Substitutions in a minibinder against a DUF6933 protein

The target is a bacterial DUF6933 domain-containing protein.

Target sequence: MIIRLSKKMAVKIKENSLSQMEPASDPILDWHAHLFTHNRVQYVMVSHSTTLFSIFFHGQGVTDFNAFFKRMTSMLSQVCTDLGIGDFYEKAVAPNTGSVQLAKAQDKKIIGSMNDNINQAKWLLEDGDLSPYDLNFKVNKNLLSMLKYDSPEERFLALAGKPVLRLWVNKEKV

Starting binder sequence: QEGEISEERFEKFMRFLSFLQRYIEKGDEKAVEFAKDLMKALLKKGISADALKEELKKRFPEALKFLEEVLQ

Backbone model:
Amino acid sequence: MIIRLSKKMAVKIKENSLSQMEPASDPILDWHAHLFTHNRVQYVMVSHSTTLFSIFFHGQGVTDFNAFFKRMTSMLSQVCTDLGIGDFYEKAVAPNTGSVQLAKAQDKKIIGSMNDNINQAKWLLEDGDLSPYDLNFKVNKNLLSMLKYDSPEERFLALAGKPVLRLWVNKEKV
Amino acid sequence: QEGEISEERFEKFMRFLSFLQRYIEKGDEKAVEFAKDLMKALLKKGISADALKEELKKRFPEALKFLEEVLQ
């Protein structure tokens, strides 16, 4: 698994001297992480590199790789379960969590799309008492030009073999 | 019918555009960019310009100028 860190994210978890890396051979194993602040609260956004499917969690206490990765995998597992793709997480993601490489985030198109998603996240956080968990069910539905105006959620569910329409029916409580 | 966008999903996007109004009125340039990008995305997904204008007139009529810029 490759996790590509923004400069701010790398500084936050004390990971220095990162280099660029080639894309992962399995696209599901290539991710970006970025740090942002809203109303003096730190948040981490982790985004799948080819679909921009994103998860969010608080940045407080995320000060090394182990803390970061524990929160990332915990949140991703929970979000996948709530989307009805928990089996996909256990089959395609979880077996690869024992071998992680950190790299430098430098793809301007991906970074630009992540910043757009962060702007939406900030407006949603200001409007209500949303948790970082709640953002996963709003931000991932945005239509992105990088995805030819598909949503990150649609593209990620397609990798998991799950139709978007069935997801809407199954997520009544969200 | 808007091609790949369901009526329920279109309604949620229109609510979010209306929600952005207070940020746009505060001079948030990123909110203006996001609104224009969302309008462009809806047009690309098969929503008609007339349907978009009609909904903006009801919810956020000041945003019609942004739609006009997108349609240029």
């Amino acid at each position: 698994m490759i996790i590509r860190l923004s400069k701010k994210m790398a500084v936050k978890i004390k990971e220095n001297s990162l280099s660029q890396m080639e894309p992962a051979s399995d696209p599901i194993l290539d991710w970006h992480a970025h740090l942002f602040t809203h109303n003096r609260v730190q948040y981490v956004m982790v985004s799948h590199s080819t679909t921009l499917f994103s998860i969010f969690f608080h940045g407080q206490g995320v000060t090394d790789f182990n803390a970061f990765f524990k929160r990332m995998t915990s949140m991703l597992s929970q979000v996948c379960t709530d989307l009805g793709i928990g089996d996909f997480y256990e089959k395609a993601v979880a077996p690869n969590t024992g071998s992680v490489q950190l790299a430098k985030a430098q793809d301007k198109k991906i970074i630009g799309s992540m910043n757009d998603n962060i702007n939406q996240a900030k407006w949603l956080l200001e409007d209500g008492d949303l948790s970082p968990y709640d953002l996963n069910f709003k931000v991932n539905k945005n239509l992105l030009s990088m995805l030819k105006y598909d949503s990150p959620e649609e593209r990620f569910l397609a990798l998991a073999g799950k139709p978007v329409l069935r997801l809407w029916v199954n997520k009544e409580k969200v | 019918q808007e091609g790949e966008i369901s009526e329920e999903r279109f309604e949620k996007f229109m609510r979010f555009l209306s929600f952005l109004q207070r940020y746009i009125e505060k001079g948030d340039e990123k909110a203006v960019e996001f609104a224009k990008d969302l309008m462009k995305a809806l047009l690309k997904k098969g929503i008609s310009a007339d349907a978009l204008k009609e909904e903006l007139k009801k919810r956020f009529p000041e945003a019609l100028k942004f739609l006009e810029e997108v349609l240029q």

Every structure and change in binding described here comes from a computational model, and none is measured.

1. Quick sanity check on the binder substitutions G3P, E4K, K12Y and Y23H: gain, loss, or wash? Prediction: a gain over the starting design. Binder Y23 lies against target W123 and E126, whereas the smaller H23 keeps the tryptophan contact and hydrogen-bonds to target D127. Two previously idle binder positions also find partners: Y12 bonds to the backbone of target K138, and P3 rests on target W168. Binder position 4 makes no lasting contact either way. The credit cannot be divided, and all four substitutions pass into the running best.

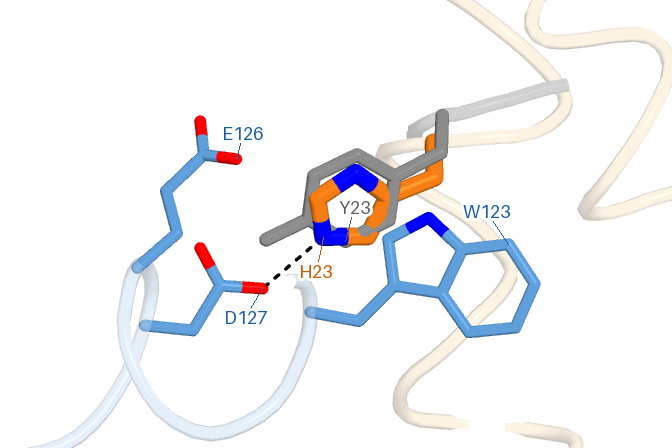
Binder Y23H beside target W123, E126 and D127, with the old side chain in gray, the new one in orange and target residues in blue. Only one of the repeated predictions is pictured each time, with dashes for its possible hydrogen bonds; the text goes by what most predictions agree on, which may be fewer bonds.

2. In which direction do R9K and F34K shift affinity for the target? Prediction: upward, by a large margin. Binder F34 leans on target Q120 and W123. Lysine still reaches W123 and adds a charged tip, which forms a salt bridge with target D116 and hydrogen bonds to N142 and the L143 backbone. Binder K9 keeps the bridge to target E154, adds one to D150, and bonds to the backbone of Y149 in place of K141. The binder also shifts, bringing its Y12 to target K141, L143 and W168. The richer polar network plausibly explains the gain, and this mutant becomes the running best.

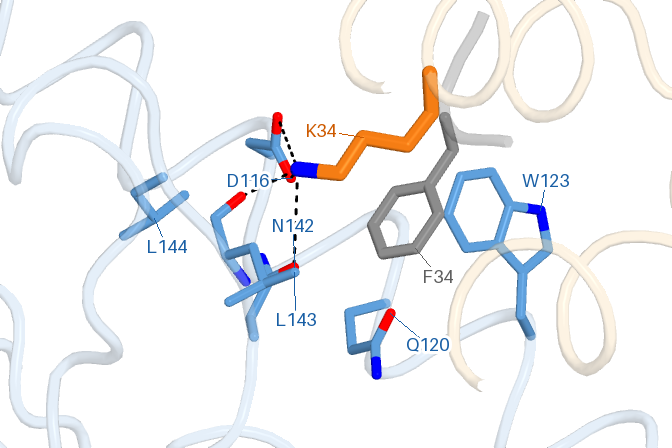
Binder F34K among target D116, Q120, W123, N142 and L143.

3. Would A31L with K34W count as an affinity-maturing change? Prediction: no, it erodes affinity severely. In the running best, binder A31 and K34 both sit against target W123. The mutant has no reliable bound structure, so we can only infer that larger side chains crowd this spot, or that the lysine's bridge to target D116 is missed. Neither substitution is kept.

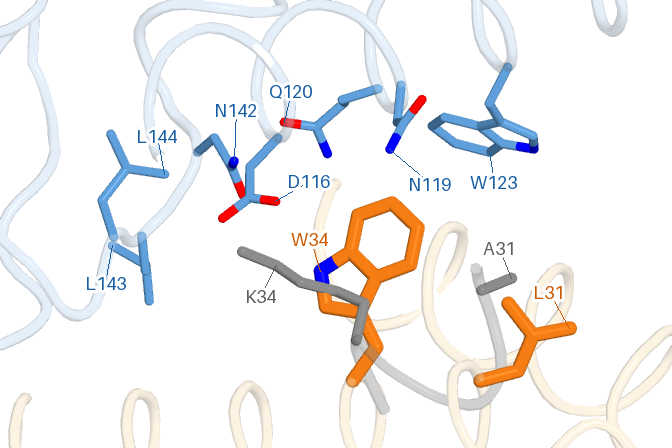
Binder K34W and A31L near target D116, Q120, W123 and N142.

4. Compared with the running best, does the Q21M and K45F version bind better? Prediction: yes, binding improves. Binder K45 only grazes target K148 and Y149, while F45 settles against target Y149 and W168. An aromatic ring probably suits these aromatic neighbors better than a charged chain does. Binder D37 also gains a hydrogen bond to target Y149, and binder H23 gains one to the backbone of target W123. Binder position 21 has no steady partner before or after, but both substitutions join the running best.

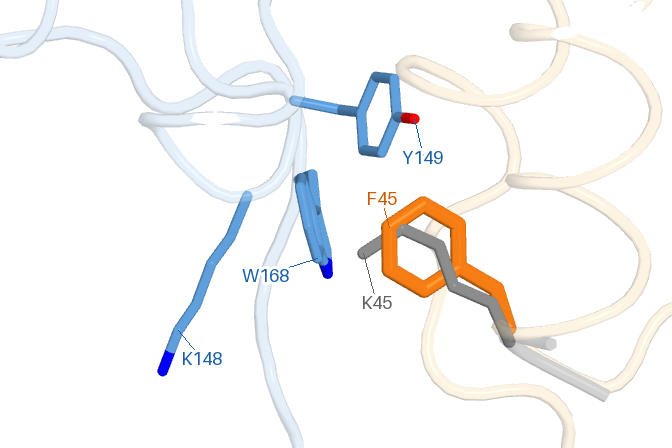
Binder K45F beside target K148, Y149 and W168.

5. H23Y with A41E: gain, loss, or wash? Prediction: a large loss. Binder H23 hydrogen-bonds to target E126 and D127, and the small binder A41 fits against target Y149. The model cannot place the mutant with confidence. Since the starting design does dock with tyrosine at 23, suspicion falls more on the long, charged glutamate, although the pair does not isolate it. The running best stands.

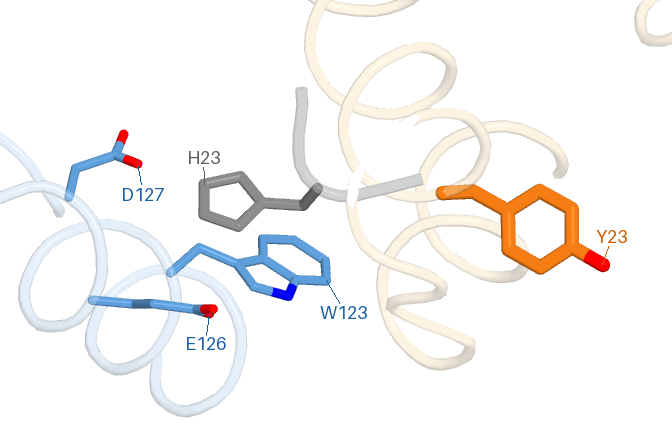
Binder H23Y, overlaid on the earlier design's pose, with target W123, E126 and D127.

6. Which way does affinity move with K9N and F16V? Prediction: steeply downward. Binder K9 reaches target E154, Y149 and W168, while binder F16 covers target Q120, N142 and L143. Both replacements are shorter, and asparagine has no charge for a salt bridge. Lost reach is a reasonable guess, but there is no dependable structure to check it against, and the pair is dropped.

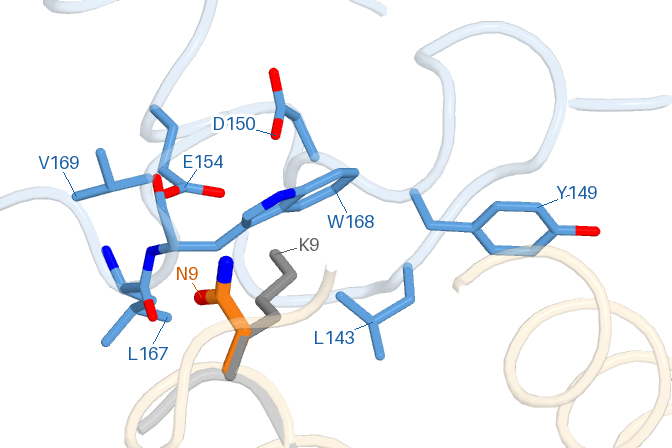
Binder K9N, superposed on the earlier pose, near target Y149, D150, E154 and W168.

7. Do K9T, Y12K, F19K and H23K together mature affinity? Prediction: no, they weaken it greatly. Binder Y12 normally lies on target L143, and binder F19 and H23 both touch target W123. Turning these rings into lysines likely puts charge against nonpolar surface, while threonine at 9 cannot keep the bridge to target E154. No clear binding arrangement emerges, so the blame stays shared and nothing carries forward.

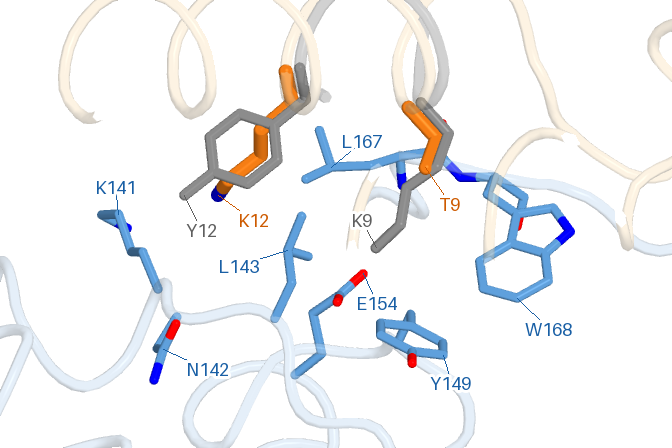
Binder K9T and Y12K, laid onto the earlier pose, with target K141, L143, Y149 and E154.

8. Does the K9E and Y12K version improve on the running best? Prediction: no, binding declines. Binder E9 gives up the lysine's contacts with target Y149, E154 and W168. It bridges to target R166 and K171 instead, but sits near the negative D150. Binder K12 takes over target E154, yet loses the tyrosine's hold on K141 and L143 and approaches the positive R166. The new salt bridges apparently fail to repay the repulsion and lost contacts, and the mutant is set aside.

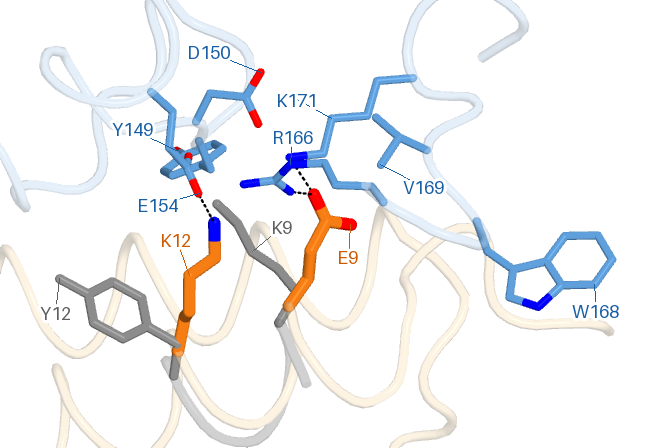
Binder Y12K and K9E among target D150, E154, R166 and K171.

9. A quick check on F16M with A31D: gain, loss, or wash? Prediction: a heavy loss. Methionine replaces a rigid ring beside target L143 with a flexible chain, and aspartate brings a charge to where binder A31 meets target W123. Burying a carboxylate is usually costly, but with the mutant's placement uncertain, either substitution could be responsible. Both are discarded.

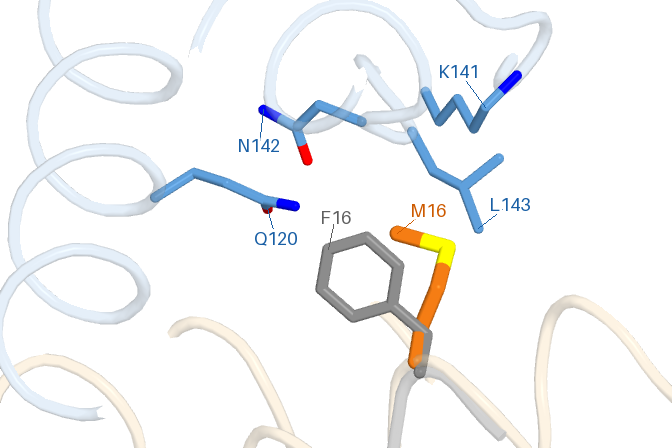
Binder F16M, overlaid on the earlier pose, beside target Q120, N142 and L143.

10. Where do Q1E and F16V send affinity? Prediction: downward. Binder position 1 has no stable contact in either form, which points to position 16. Valine still touches target L143 but no longer reaches Q120 or N142, and binder K9 slips off target W168. A new bridge from binder K26 to target D127 does not appear to compensate. The loss is milder than in mutant 6, suggesting that K9N does harm of its own there. The running best keeps F16.

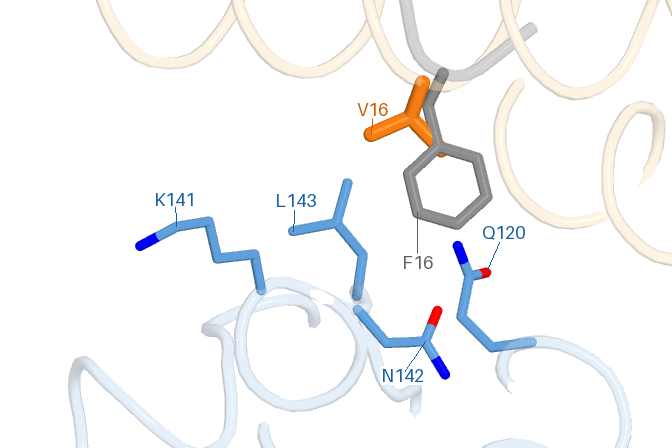
Binder F16V with target Q120, K141, N142 and L143.

11. Would F16L, F19H, H23V and K30V be an affinity-maturing set? Prediction: no, affinity falls sharply. Binder K30 scarcely meets the target, but the other three residues line helix 1 against target L143, L124 and W123. Leucine offers less surface than phenylalanine, histidine is more polar, and valine cannot make the side-chain hydrogen bonds of binder H23. These remain possible reasons only, as the mutant finds no convincing fit. It goes no further.

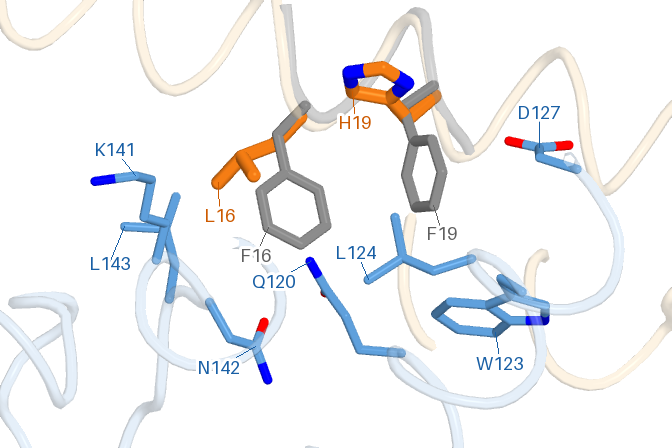
Binder F16L and F19H, superposed on the earlier pose, near target Q120, W123, L124 and L143.

12. Next to the running best, is binding better with Q1R, K9W, F19D and L20F? Prediction: no, it is far worse. Tryptophan cannot replace the charge that binder K9 offers target E154. Aspartate at 19 is an unlikely partner for target W123 and L124, and phenylalanine at 20 may crowd that same W123. The modelled complex is too uncertain to separate these effects, and all four substitutions are left behind.

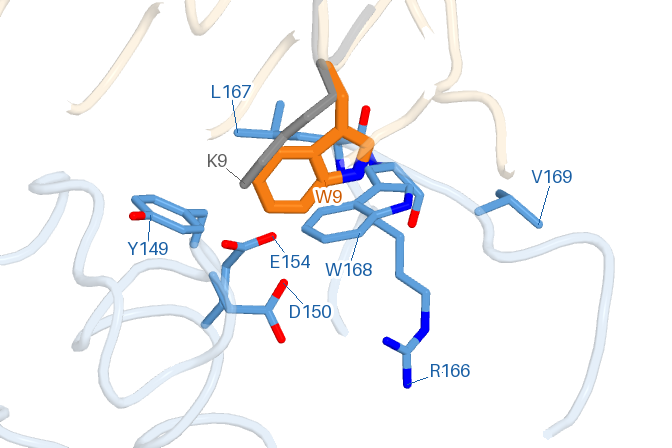
Binder K9W, laid onto the earlier pose, with target Y149, E154, R166 and W168.

13. K4R, L20Y, H23Y and F45Y: gain, loss, or wash? Prediction: a large loss. Binder R4 makes a backbone hydrogen bond with target V169, binder Y20 bonds to target Q120, and binder Y45 keeps both aromatic partners. On the other hand, binder Y23 lacks the histidine's contacts with target E126, and binder F16 loses target Q120. Crowding by the tyrosines is conceivable, but the contacts do not explain so large a drop. The running best is unchanged.

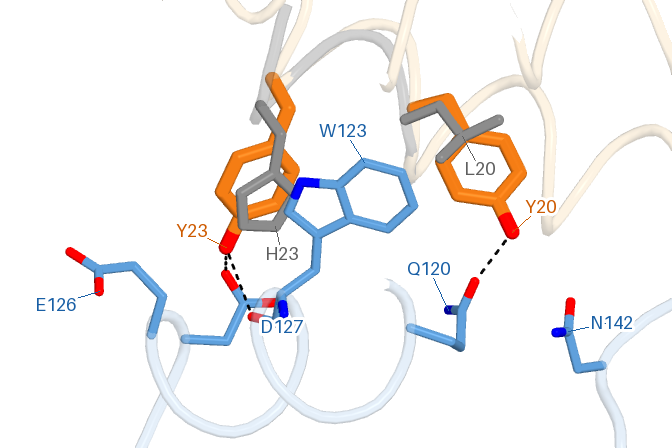
Binder H23Y and L20Y beside target Q120, W123, E126 and D127.

14. In which direction do F16Q and A31V push affinity? Prediction: strongly downward. Binder Q16 stays on target N142 and L143 and even bonds to the L143 backbone, but it loses Q120. Binder V31 still meets target W123. Elsewhere, binder Y12 and H23 both lose their hydrogen bonds to the target backbone. A polar chain may be a poor stand-in for the ring, or the bulkier valine may disturb the fit. Neither is retained.

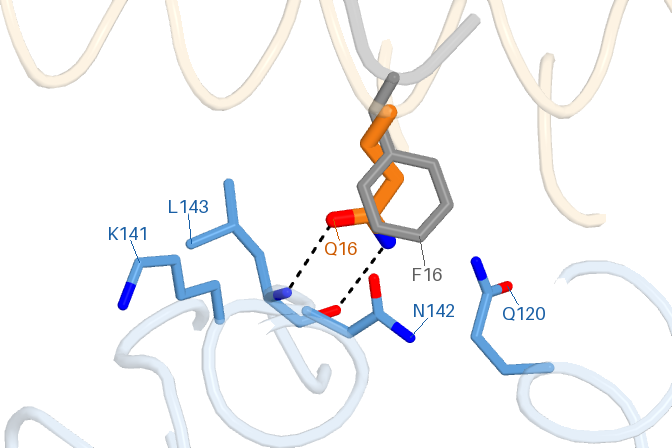
Binder F16Q among target Q120, K141, N142 and L143.

15. Is K4E with F19L an affinity-maturing change? Prediction: no, it erodes affinity. Binder position 4 only brushes the target with either charge. Binder F19 spans target W123 and L124, whereas leucine reaches W123 alone. The likelier lesson is that this site needs breadth as well as hydrophobicity, though the charge reversal may contribute. The pair is not carried forward.

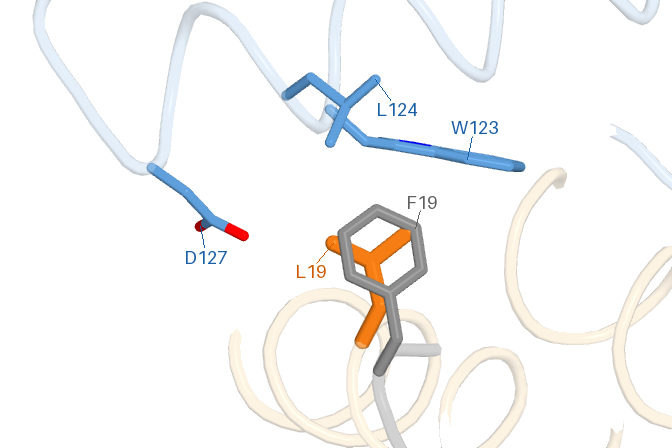
Binder F19L beside target W123, L124 and D127.

16. Does the version with K4N, D28Q, K34H and D37A bind better than the running best? Prediction: no, binding declines greatly. Binder H34 merely rests on target D116, without the lysine's salt bridge or hydrogen bonds. Binder Q28 loses the hydrogen bond to target W123, and binder A37 loses the one to target Y149. Binder Y12 also lets go of target K141 and L143. New contacts, including those of binder N4 with target V169 and N170, seem too little to repay this, so the running best holds.

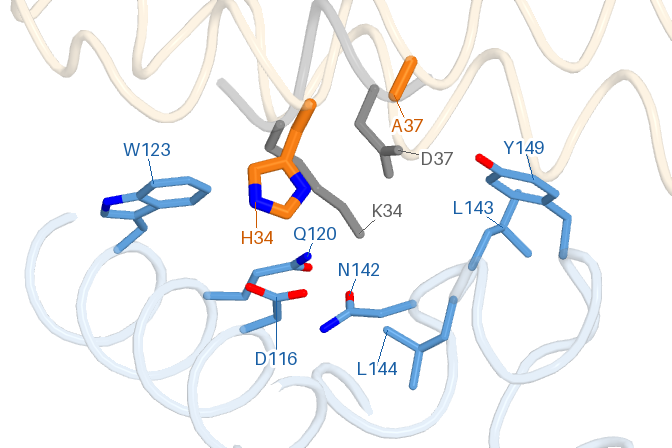
Binder K34H and D37A with target D116, W123, N142, L143 and Y149.

17. A quick check on Y12V with K30L: gain, loss, or wash? Prediction: roughly a wash. Binder V12 keeps the contact with target L143 but gives up the hydrogen bond to the K141 backbone. Binder L30, like the lysine before it, only skims target N119 and W123. Nonpolar contact may therefore be most of what position 12 contributes. With no clear gain, the running best stays.

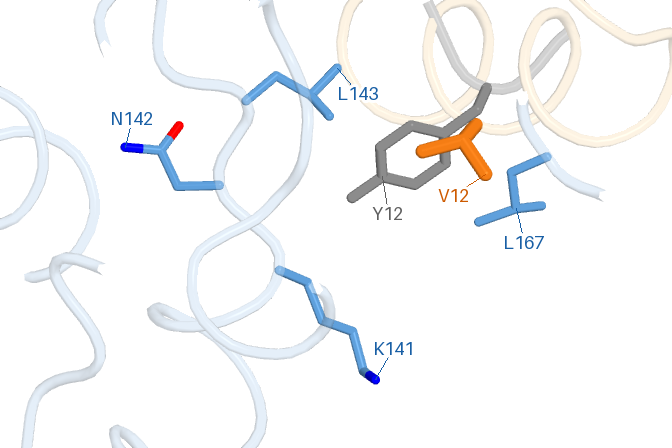
Binder Y12V near target K141, N142, L143 and L167.

18. Which way do D28W and K34Y shift affinity? Prediction: far downward. Binder D28 sits close to the like-charged target E126, but it also hydrogen-bonds to target W123. Any relief from removing that charge is presumably outweighed by two bulky rings and the loss of binder K34's bridge to target D116. No trustworthy structure is available to confirm this, and neither substitution is adopted.

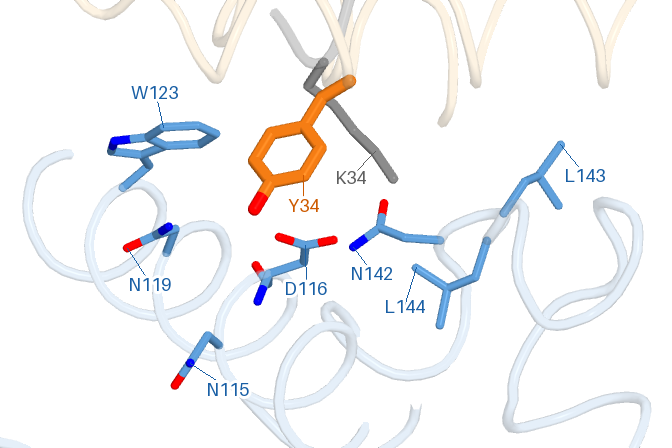
Binder K34Y among target D116, N119, W123, N142 and L143.

The overall best is mutant 4, which carries G3P, E4K, R9K, K12Y, Q21M, Y23H, F34K and K45F. Its interface is modelled with confidence, and it is predicted to bind far better than the starting design.

Final binder sequence: QEPKISEEKFEYFMRFLSFLMRHIEKGDEKAVEKAKDLMKALLKFGISADALKEELKKRFPEALKFLEEVLQ

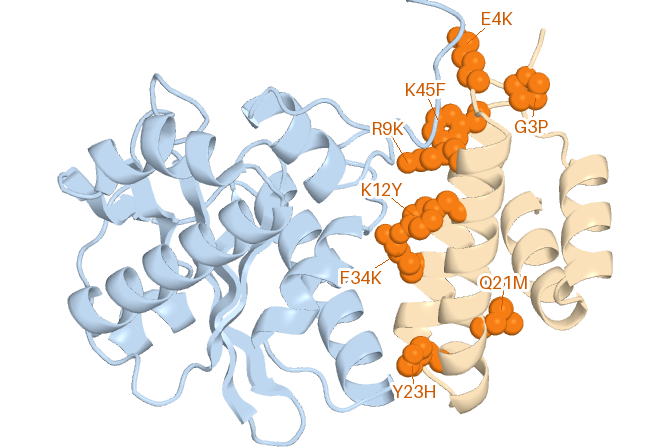
The whole final complex, with the target in pale blue, the binder in pale orange and side chains that differ from the start as orange spheres.

So what does this target want from a binder? The predictions favor nonpolar cover for target W123, L143 and Y149, supplied by two helices. On the binder, that means broad aromatic rings at 16 and 19, supported by F13, L20 and L38, and a phenylalanine at 45 against target Y149 and W168. Alanine looks safest at binder positions 31 and 41, although larger residues there are only tried alongside other substitutions.

Around this core, the predictions favor well-placed polar groups: binder K34 for target D116, N142 and the L143 backbone, binder K9 for target E154, and binder H23 and R22 for the acidic patch at target E126 and D127. Binder D28 and D37 add hydrogen bonds to target W123 and Y149, respectively. Binder position 12 appears to accept tyrosine or valine, and position 30 lysine or leucine.

The mutants predicted to bind worse suggest what to avoid on the binder: smaller or polar residues at 16 and 19, rings at 34, loss of the positive charge at 9, and added bulk or charge at 20, 31 and 41. Extra contacts at the edge of the interface are not expected to make up for weakening these positions.